# Fitting a minibinder to an acidic face of YhbY

This site on YhbY, a ribosome assembly RNA-binding protein from Bacillota, mixes small nonpolar side chains with aspartates and glutamates. A binder has to cover the greasy surface without stranding those charges away from water or a partner. All structures here are computed, and each verdict on binding is a prediction drawn from them, not a measurement.

Target sequence: MLNSKQRAALKSIASRMDAIFQIGKGGINENMCAAIADALEARELIKISVLDNSSEDVKEAARDMAAITDSEVVAVIGRKIILYKQAEKAENRRISLEI

Starting minibinder, 87 residues: MVLEALKAALDEAKERGEPPSPKMVMSVLQKVKERARKFKDPGIRLFVAKRLGKRVAEVIKENAEVDEEMKKYVREAIKKLVEEMKQ

The predicted pose of the binder on its target:
């Protein structure tokens, strides 16, 4: 589990990132879960945008997506969700080695 | 997280010179089941069960010596879990 220093470091890194997923009108589905899980393995840290047309509560969506992908919520900032998971493959571990 | 708890349990058993037990396997898979059951969408439930179940099997193999009987037990327990999520 992340301590508060690790969480702050991840938030700093994430502040410069673009969202690579958008949760819209259709909400969360299996294909999105798979894509997010694969992105977490490849990148370890991702940003997700919950679009205005979504009925999803942003904090609830963050908790759900983290539970689905067995990842951690780093932060919810406005309508952005930041998720972190250490890569299982050693060759994908970059951010996890820095925190 | 489910996998971190499993790794801790495997480390504790190793310190005692004990292999993973069916009770340990059932306990972690019950946690996977509970997590999957939180979601009404059957596709999401299956995704959770399959992905976490596969990782449970991999973590056990990576962190303990298991005989073929235990490997078969784990595979069958995961198969039952996945079938339950289809209902």
């Amino acid at each position: 589990m992340l301590n508060s220093k690790q969480r702050a470091a991840l938030k700093s890194i994430a502040s410069r990132m673009d969202a690579i997923f958008q949760i819209g009108k259709g909400g969360i589905n299996e294909n999105m879960c798979a894509a997010i899980a694969d992105a977490l393995e490849a990148r370890e840290l991702i940003k997700i945008s919950v679009l205005d047309n979504s009925s999803e509560d942003v904090k609830e969506a963050a908790r759900d997506m983290a539970a689905i992908t067995d990842s951690e919520v780093v932060a919810v900032i406005g309508r952005k969700i930041i998720l972190y998971k250490q890569a299982e493959k050693a060759e994908n571990r970059r951010i996890s080695l820095e925190i | 997280m489910v996998l971190e708890a499993l790794k801790a349990a495997l480390d504790e058993a190793k310190e005692r010179g004990e292999p993973p037990s069916p009770k340990m396997v059932m306990s972690v898979l019950q946690k996977v089941k509970e997590r999957a059951r939180k979601f009404k969408d059957p596709g999401i439930r299956l995704f959770v069960a399959k992905r976490l179940g596969k990782r449970v099997a991999e973590v056990i193999k990576e962190n303990a010596e298991v005989d073929e009987e235990m490997k078969k037990y784990v595979r069958e327990a995961i198969k039952k879990l996945v079938e339950e999520m289809k209902q």

Each trial alters the working design, the best variant so far, and is compared with it. Substitutions carry forward only where stated.

## The loop and the first helix

Trial 1 puts tyrosine in place of the binder's Phe39, and the variant is predicted to perform far worse than the working design. This loop phenylalanine rests against target Asp64 and Ile68; with tyrosine, no reliable complex emerges. The added hydroxyl may be crowded or lack a hydrogen-bond partner.

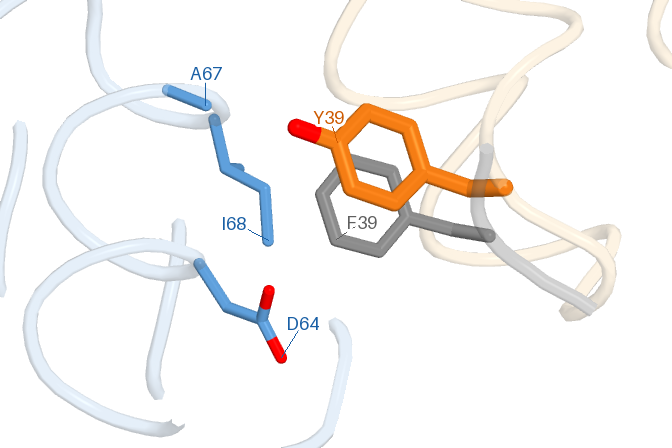
Tyrosine (orange) in place of binder Phe39 (gray), with target Asp64, Ala67 and Ile68 in blue. Only one of the repeated predictions is pictured each time, with dashes for its possible hydrogen bonds; the text counts only contacts that most of the models share.

With glycine in place of the binder's Glu4 in trial 2, its hold is expected to loosen. The glutamate, in helix 1, hydrogen-bonds to the backbone of target Met1, while glycine makes no lasting contact. That bond, or glutamate's greater helix propensity, apparently outweighs repulsion from nearby target Glu72.

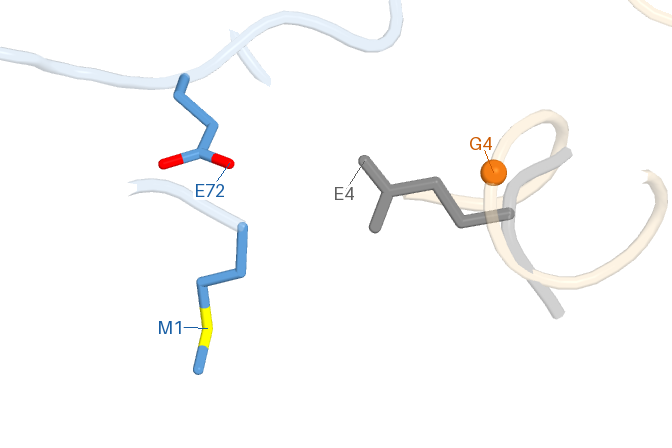
Glycine in place of binder Glu4, with target Met1 and Glu72.

In trial 3, modelling suggests that isoleucine in place of the binder's Val2 enhances recognition. Valine only grazes target Asp70, whereas isoleucine makes a backbone hydrogen bond to it. A hydrocarbon side chain cannot supply that bond, so its effect is probably indirect, perhaps settling the start of helix 1. The substitution is kept.

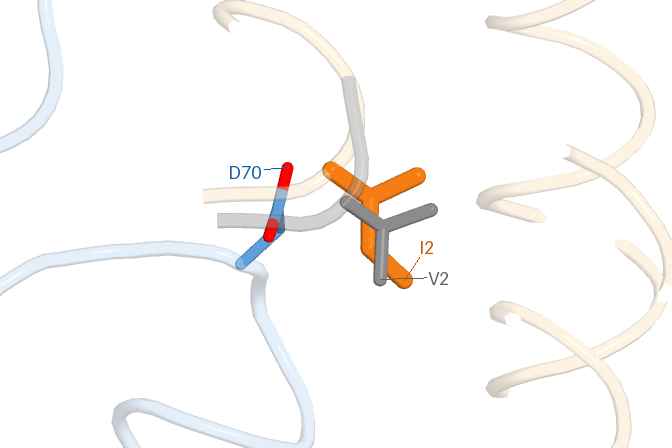
Isoleucine in place of binder Val2, with target Asp70.

Once trial 4 introduces proline in place of Glu4 and phenylalanine in place of Leu52, the binder's predicted grip becomes much weaker. The hydrogen bond to target Met1 disappears, as does the working design's salt bridge from binder Lys7 to target Glu88. Phenylalanine, in helix 3, still leans on target Asp70 as leucine does. Proline may distort helix 1, though either substitution could contribute.

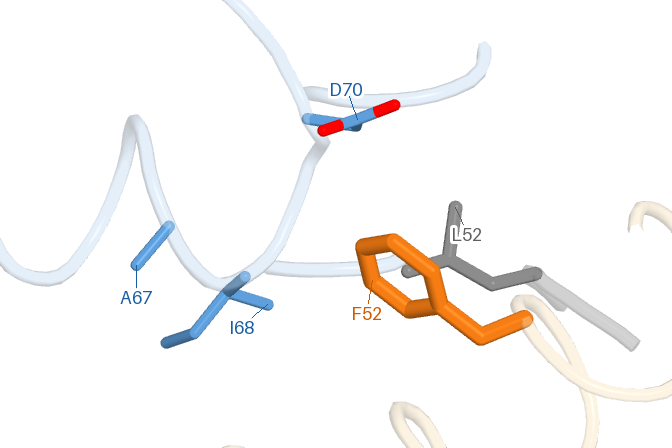
Phenylalanine in place of binder Leu52, with target Ala67, Ile68 and Asp70.

## Around the target's Ile68 and Asp70

Were the binder to take tyrosine in place of Arg35, as in trial 5, the predicted result would be a large loss of binding. From helix 2, arginine lies against target Ala67, hydrogen-bonds to its backbone and forms a salt bridge with target Asp70. The tyrosine variant cannot be placed with confidence, plausibly because a neutral ring cannot do all these jobs.

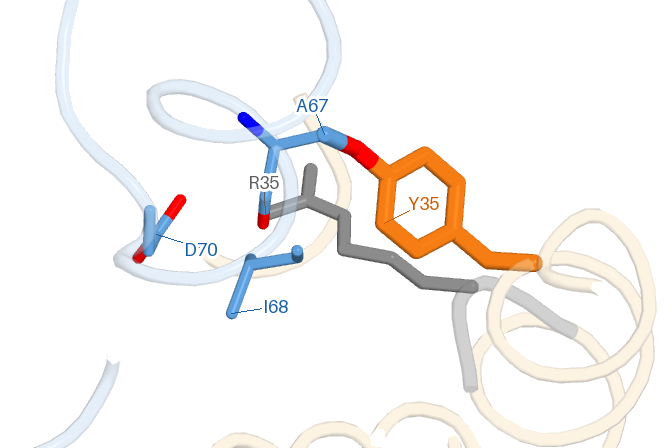
Tyrosine in place of binder Arg35, with target Ala67, Ile68 and Asp70.

Trial 6 gives the binder serine in place of Lys23 and glutamate in place of Phe47, which seems to hurt modelled binding badly. Lys23, in helix 2, has no regular partner on the target, but Phe47, in helix 3, covers target Cys33, Ala34 and Ile68. The variant finds no convincing fit. A charge on that nonpolar patch is the likelier cause, although the pair leaves this unproven.

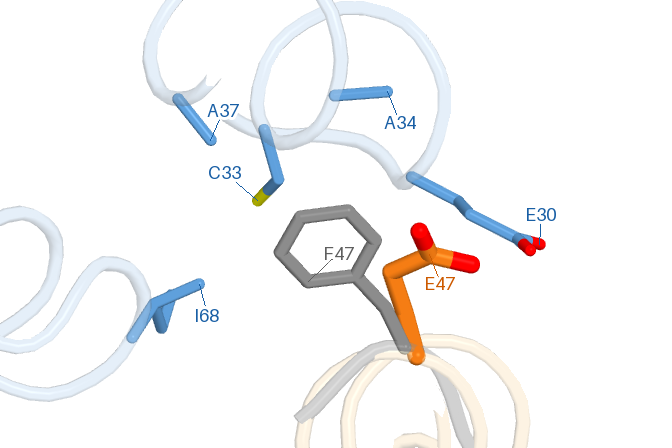
Glutamate in place of binder Phe47, overlaid on the earlier pose, with target Cys33, Ala34 and Ile68.

In trial 7, a binder with tyrosine in place of Ile2 and asparagine in place of Phe39 is predicted to perform far worse. Its position is uncertain, leaving the old contacts with target Asp70, Asp64 and Ile68 in doubt. Small, polar asparagine is probably a poor stand-in for a phenyl ring, and tyrosine may crowd the start of helix 1.

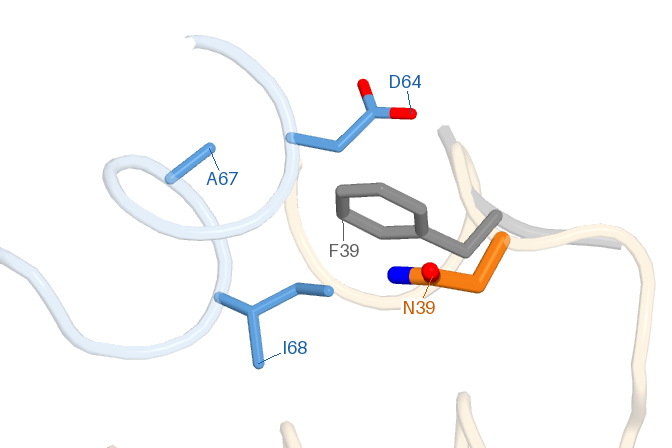
Asparagine in place of binder Phe39, overlaid on the earlier pose, with target Asp64, Ala67 and Ile68.

Provided histidine stands in place of Ile2, as in trial 8, the binder's computed hold loosens sharply. No dependable arrangement remains in which to trace the backbone bond to target Asp70. A polar ring may suit this spot less well than a branched hydrocarbon.

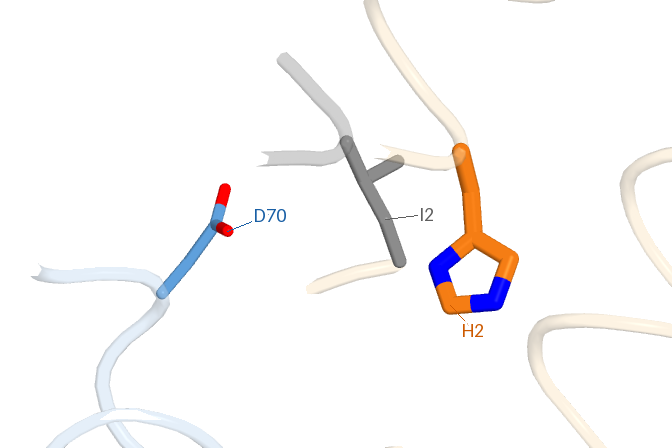
Histidine in place of binder Ile2, with target Asp70.

For trial 9, modelling suggests that glycine in place of the binder's Arg35, with valine in place of its Ile44, greatly hinders recognition. Glycine removes the side chain that pairs with target Asp70, and valine shortens a helix 3 residue touching target Ile28, Cys33 and Ile68. Both losses could matter, and there is no trustworthy complex to inspect.

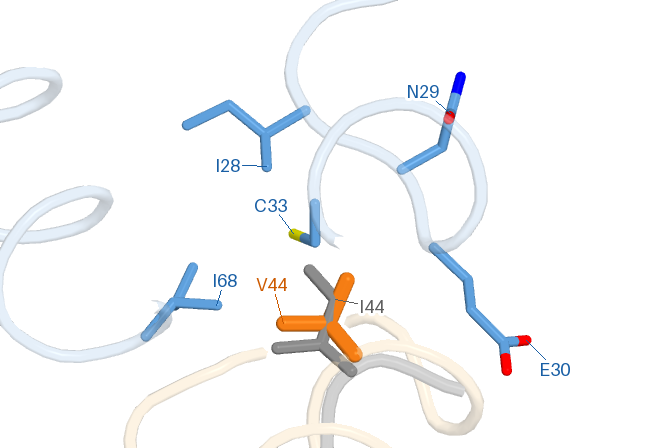
Valine in place of binder Ile44, with target Ile28, Cys33 and Ile68.

Once trial 10 puts lysine in place of Arg35, the binder becomes much weaker in prediction, with no clear seat on the target. Lysine keeps the positive charge, so charge alone seems insufficient. Arginine's longer reach and broad guanidinium group probably let it engage target Asp70 and the Ala67 backbone together.

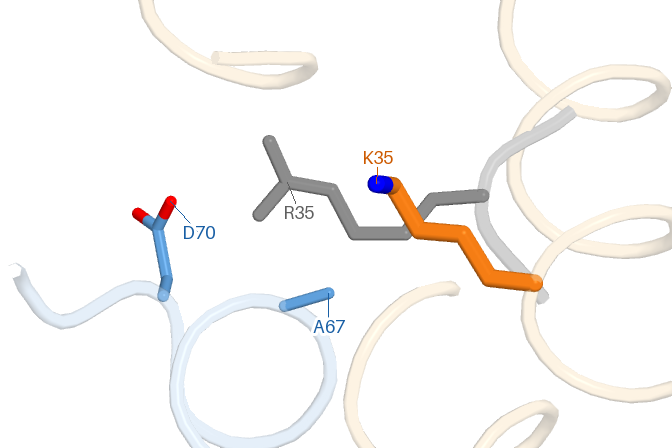
Lysine in place of binder Arg35, with target Ala67 and Asp70.

Giving the binder arginine in place of Lys7 and phenylalanine in place of Ile44, in trial 11, would be expected to cost much of its binding. Lys7 pairs with target Glu88 and Ile44 sits in the nonpolar patch, but the variant's contacts cannot be read reliably. The ring may be too bulky, or arginine may sit badly near target Arg93.

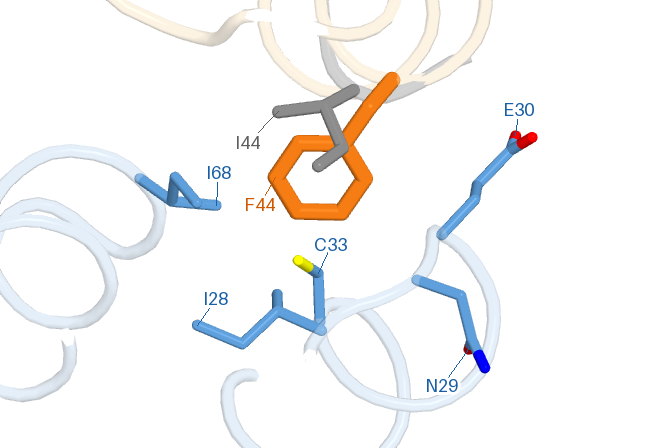
Phenylalanine in place of binder Ile44, overlaid on the earlier pose, with target Ile28, Cys33 and Ile68.

## Beside the target's Glu88

Trial 12 puts asparagine in place of the binder's Glu34 and tyrosine in place of its Arg55, which seems to help predicted binding. Position 34, in helix 2, has no persistent target contact either way. In helix 3, tyrosine still lies against target Glu88 but gives up arginine's salt bridge. The contacts do not explain the gain, and neither substitution can take sole credit. Both join the working design.

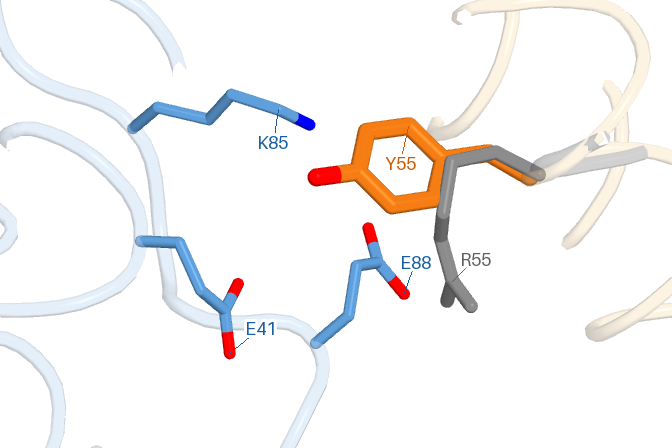
Tyrosine in place of binder Arg55, with target Glu41, Lys85 and Glu88.

The trial 13 variant, with glutamine in place of the binder's Lys7, is predicted to perform worse than the working design. Lysine reaches from helix 1 to form a salt bridge with target Glu88, whereas neutral glutamine finds no stable partner. The attraction appears worth the nearness of positive target Arg93.

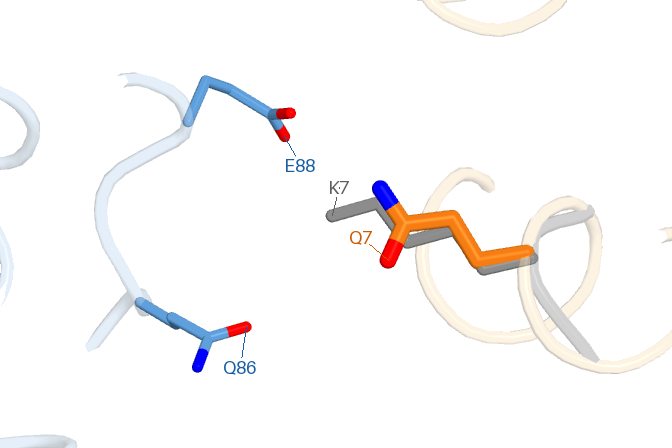
Glutamine in place of binder Lys7, with target Gln86 and Glu88.

## The third helix and the amino terminus

With aspartate in place of Met1 and glutamate in place of Phe47 in trial 14, the binder's hold is expected to loosen greatly. Its methionine normally lies along target Asp70, Ser71 and Glu72, and its phenylalanine covers the nonpolar patch. No credible complex results, perhaps because one new carboxylate faces acids and the other a greasy surface.

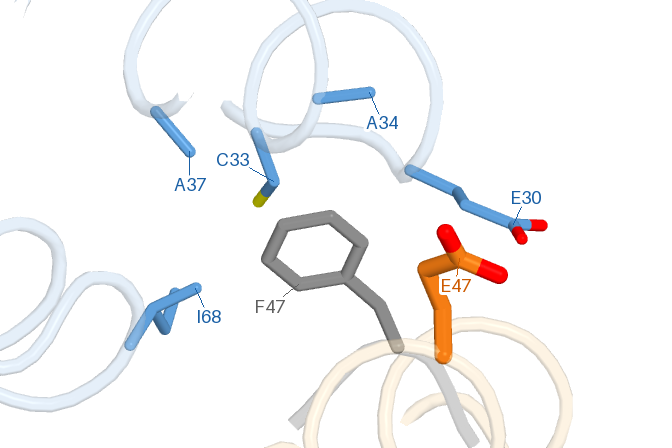
Glutamate in place of binder Phe47, overlaid on the earlier pose, with target Cys33, Ala34 and Ile68.

In trial 15, modelling suggests that phenylalanine in place of the binder's Arg51 hinders recognition. This helix 3 position keeps its contact with target Ala37 and gains one with Thr69, but loses its salt bridge to Asp38. Binder Ile44 also parts from target Cys33. The new packing apparently fails to repay those losses.

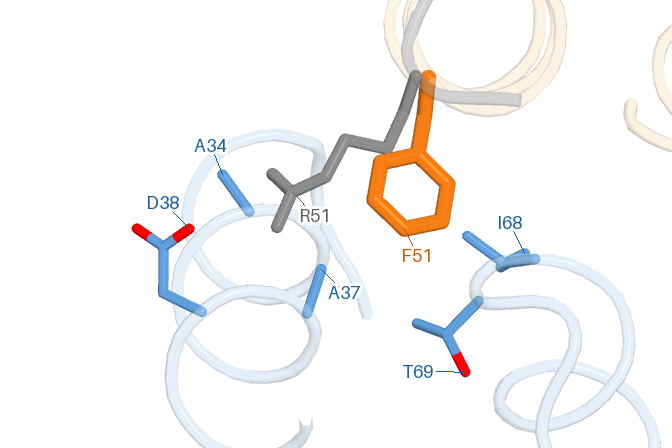
Phenylalanine in place of binder Arg51, with target Ala37, Asp38 and Thr69.

Once trial 16 installs valine in place of both Phe39 and Arg51, the binder's computed affinity falls steeply, and its placement is unresolved. Valine offers less surface to target Asp64 and Ile68 at one position and no charge for target Asp38 at the other. Either deficit could contribute.

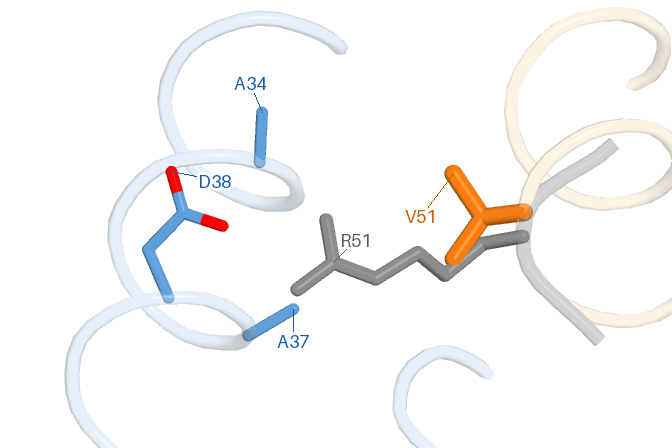
Valine in place of binder Arg51, overlaid on the earlier pose, with target Ala34, Ala37 and Asp38.

Were the binder to take asparagine in place of Met1 and valine in place of Ile2, as in trial 17, a large loss of binding would be predicted. Asparagine touches target Asp70 and hydrogen-bonds to its backbone, but lacks methionine's contacts with target Ser71 and Glu72. Valine retains the backbone bond to Asp70, so that bond does not require isoleucine. Reduced packing may matter, alongside reversal of the trial 3 substitution.

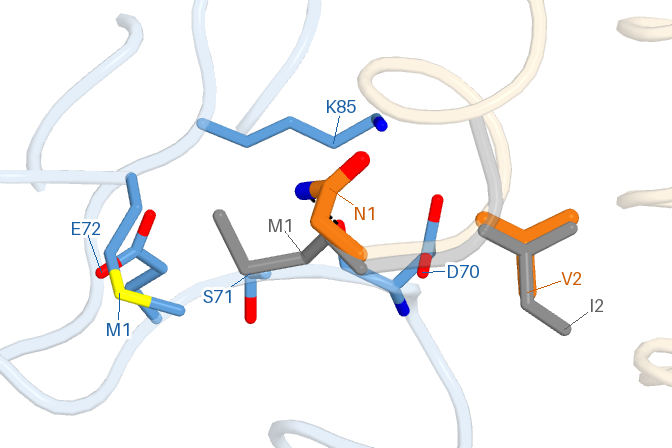
Asparagine and valine in place of binder Met1 and Ile2, with target Asp70, Ser71 and Glu72.

In trial 18, aspartate alone in place of the binder's Met1 seems to hurt modelled binding severely, leaving no well-defined complex. A short acid probably loses methionine's packing and is repelled by target Asp70 and Glu72. Since this suffices for a large drop, trial 14 says little about binder Phe47.

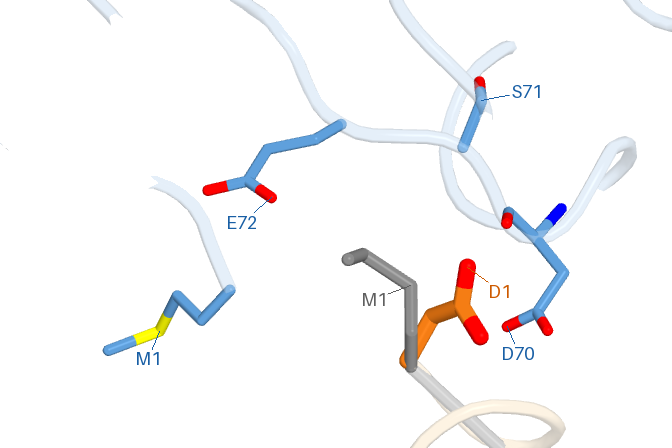
Aspartate in place of binder Met1, overlaid on the earlier pose, with target Asp70, Ser71 and Glu72.

## The whole interface

The best design overall comes from trial 12 and is predicted to bind far better than the start. It carries isoleucine in place of Val2, asparagine in place of Glu34 and tyrosine in place of Arg55.

Final sequence: MILEALKAALDEAKERGEPPSPKMVMSVLQKVKNRARKFKDPGIRLFVAKRLGKYVAEVIKENAEVDEEMKKYVREAIKKLVEEMKQ

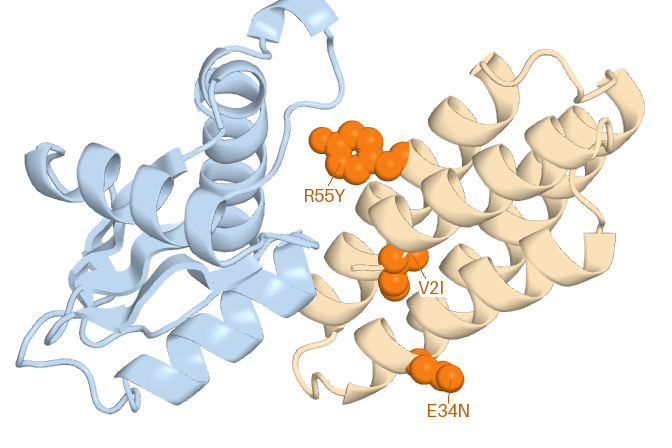
The final complex, with the target pale blue, the binder pale orange and side chains that differ from the start as orange spheres.

The predictions favor a nonpolar cluster around target Ile68, supplied by binder Phe39, Ile44, Phe47 and Val48. The evidence is clearest for Phe39, where even an added hydroxyl is costly; positions 44 and 47 change only in paired substitutions, and 48 is untested. Beside target Asp70, they favor methionine at binder position 1 and isoleucine at 2, with glutamate at 4 reaching the target's backbone.

Around that cluster, they favor specific partners for the target's acids: binder Arg35 for Asp70, Arg51 for Asp38 and Lys7 for Glu88. Position 55 can do without its charge, at least as tyrosine alongside Asn34. They argue against an acid at the binder's amino terminus, histidine at position 2, polar groups in the nonpolar cluster, neutral replacements at 7, 35 or 51, and treating lysine as interchangeable with Arg35.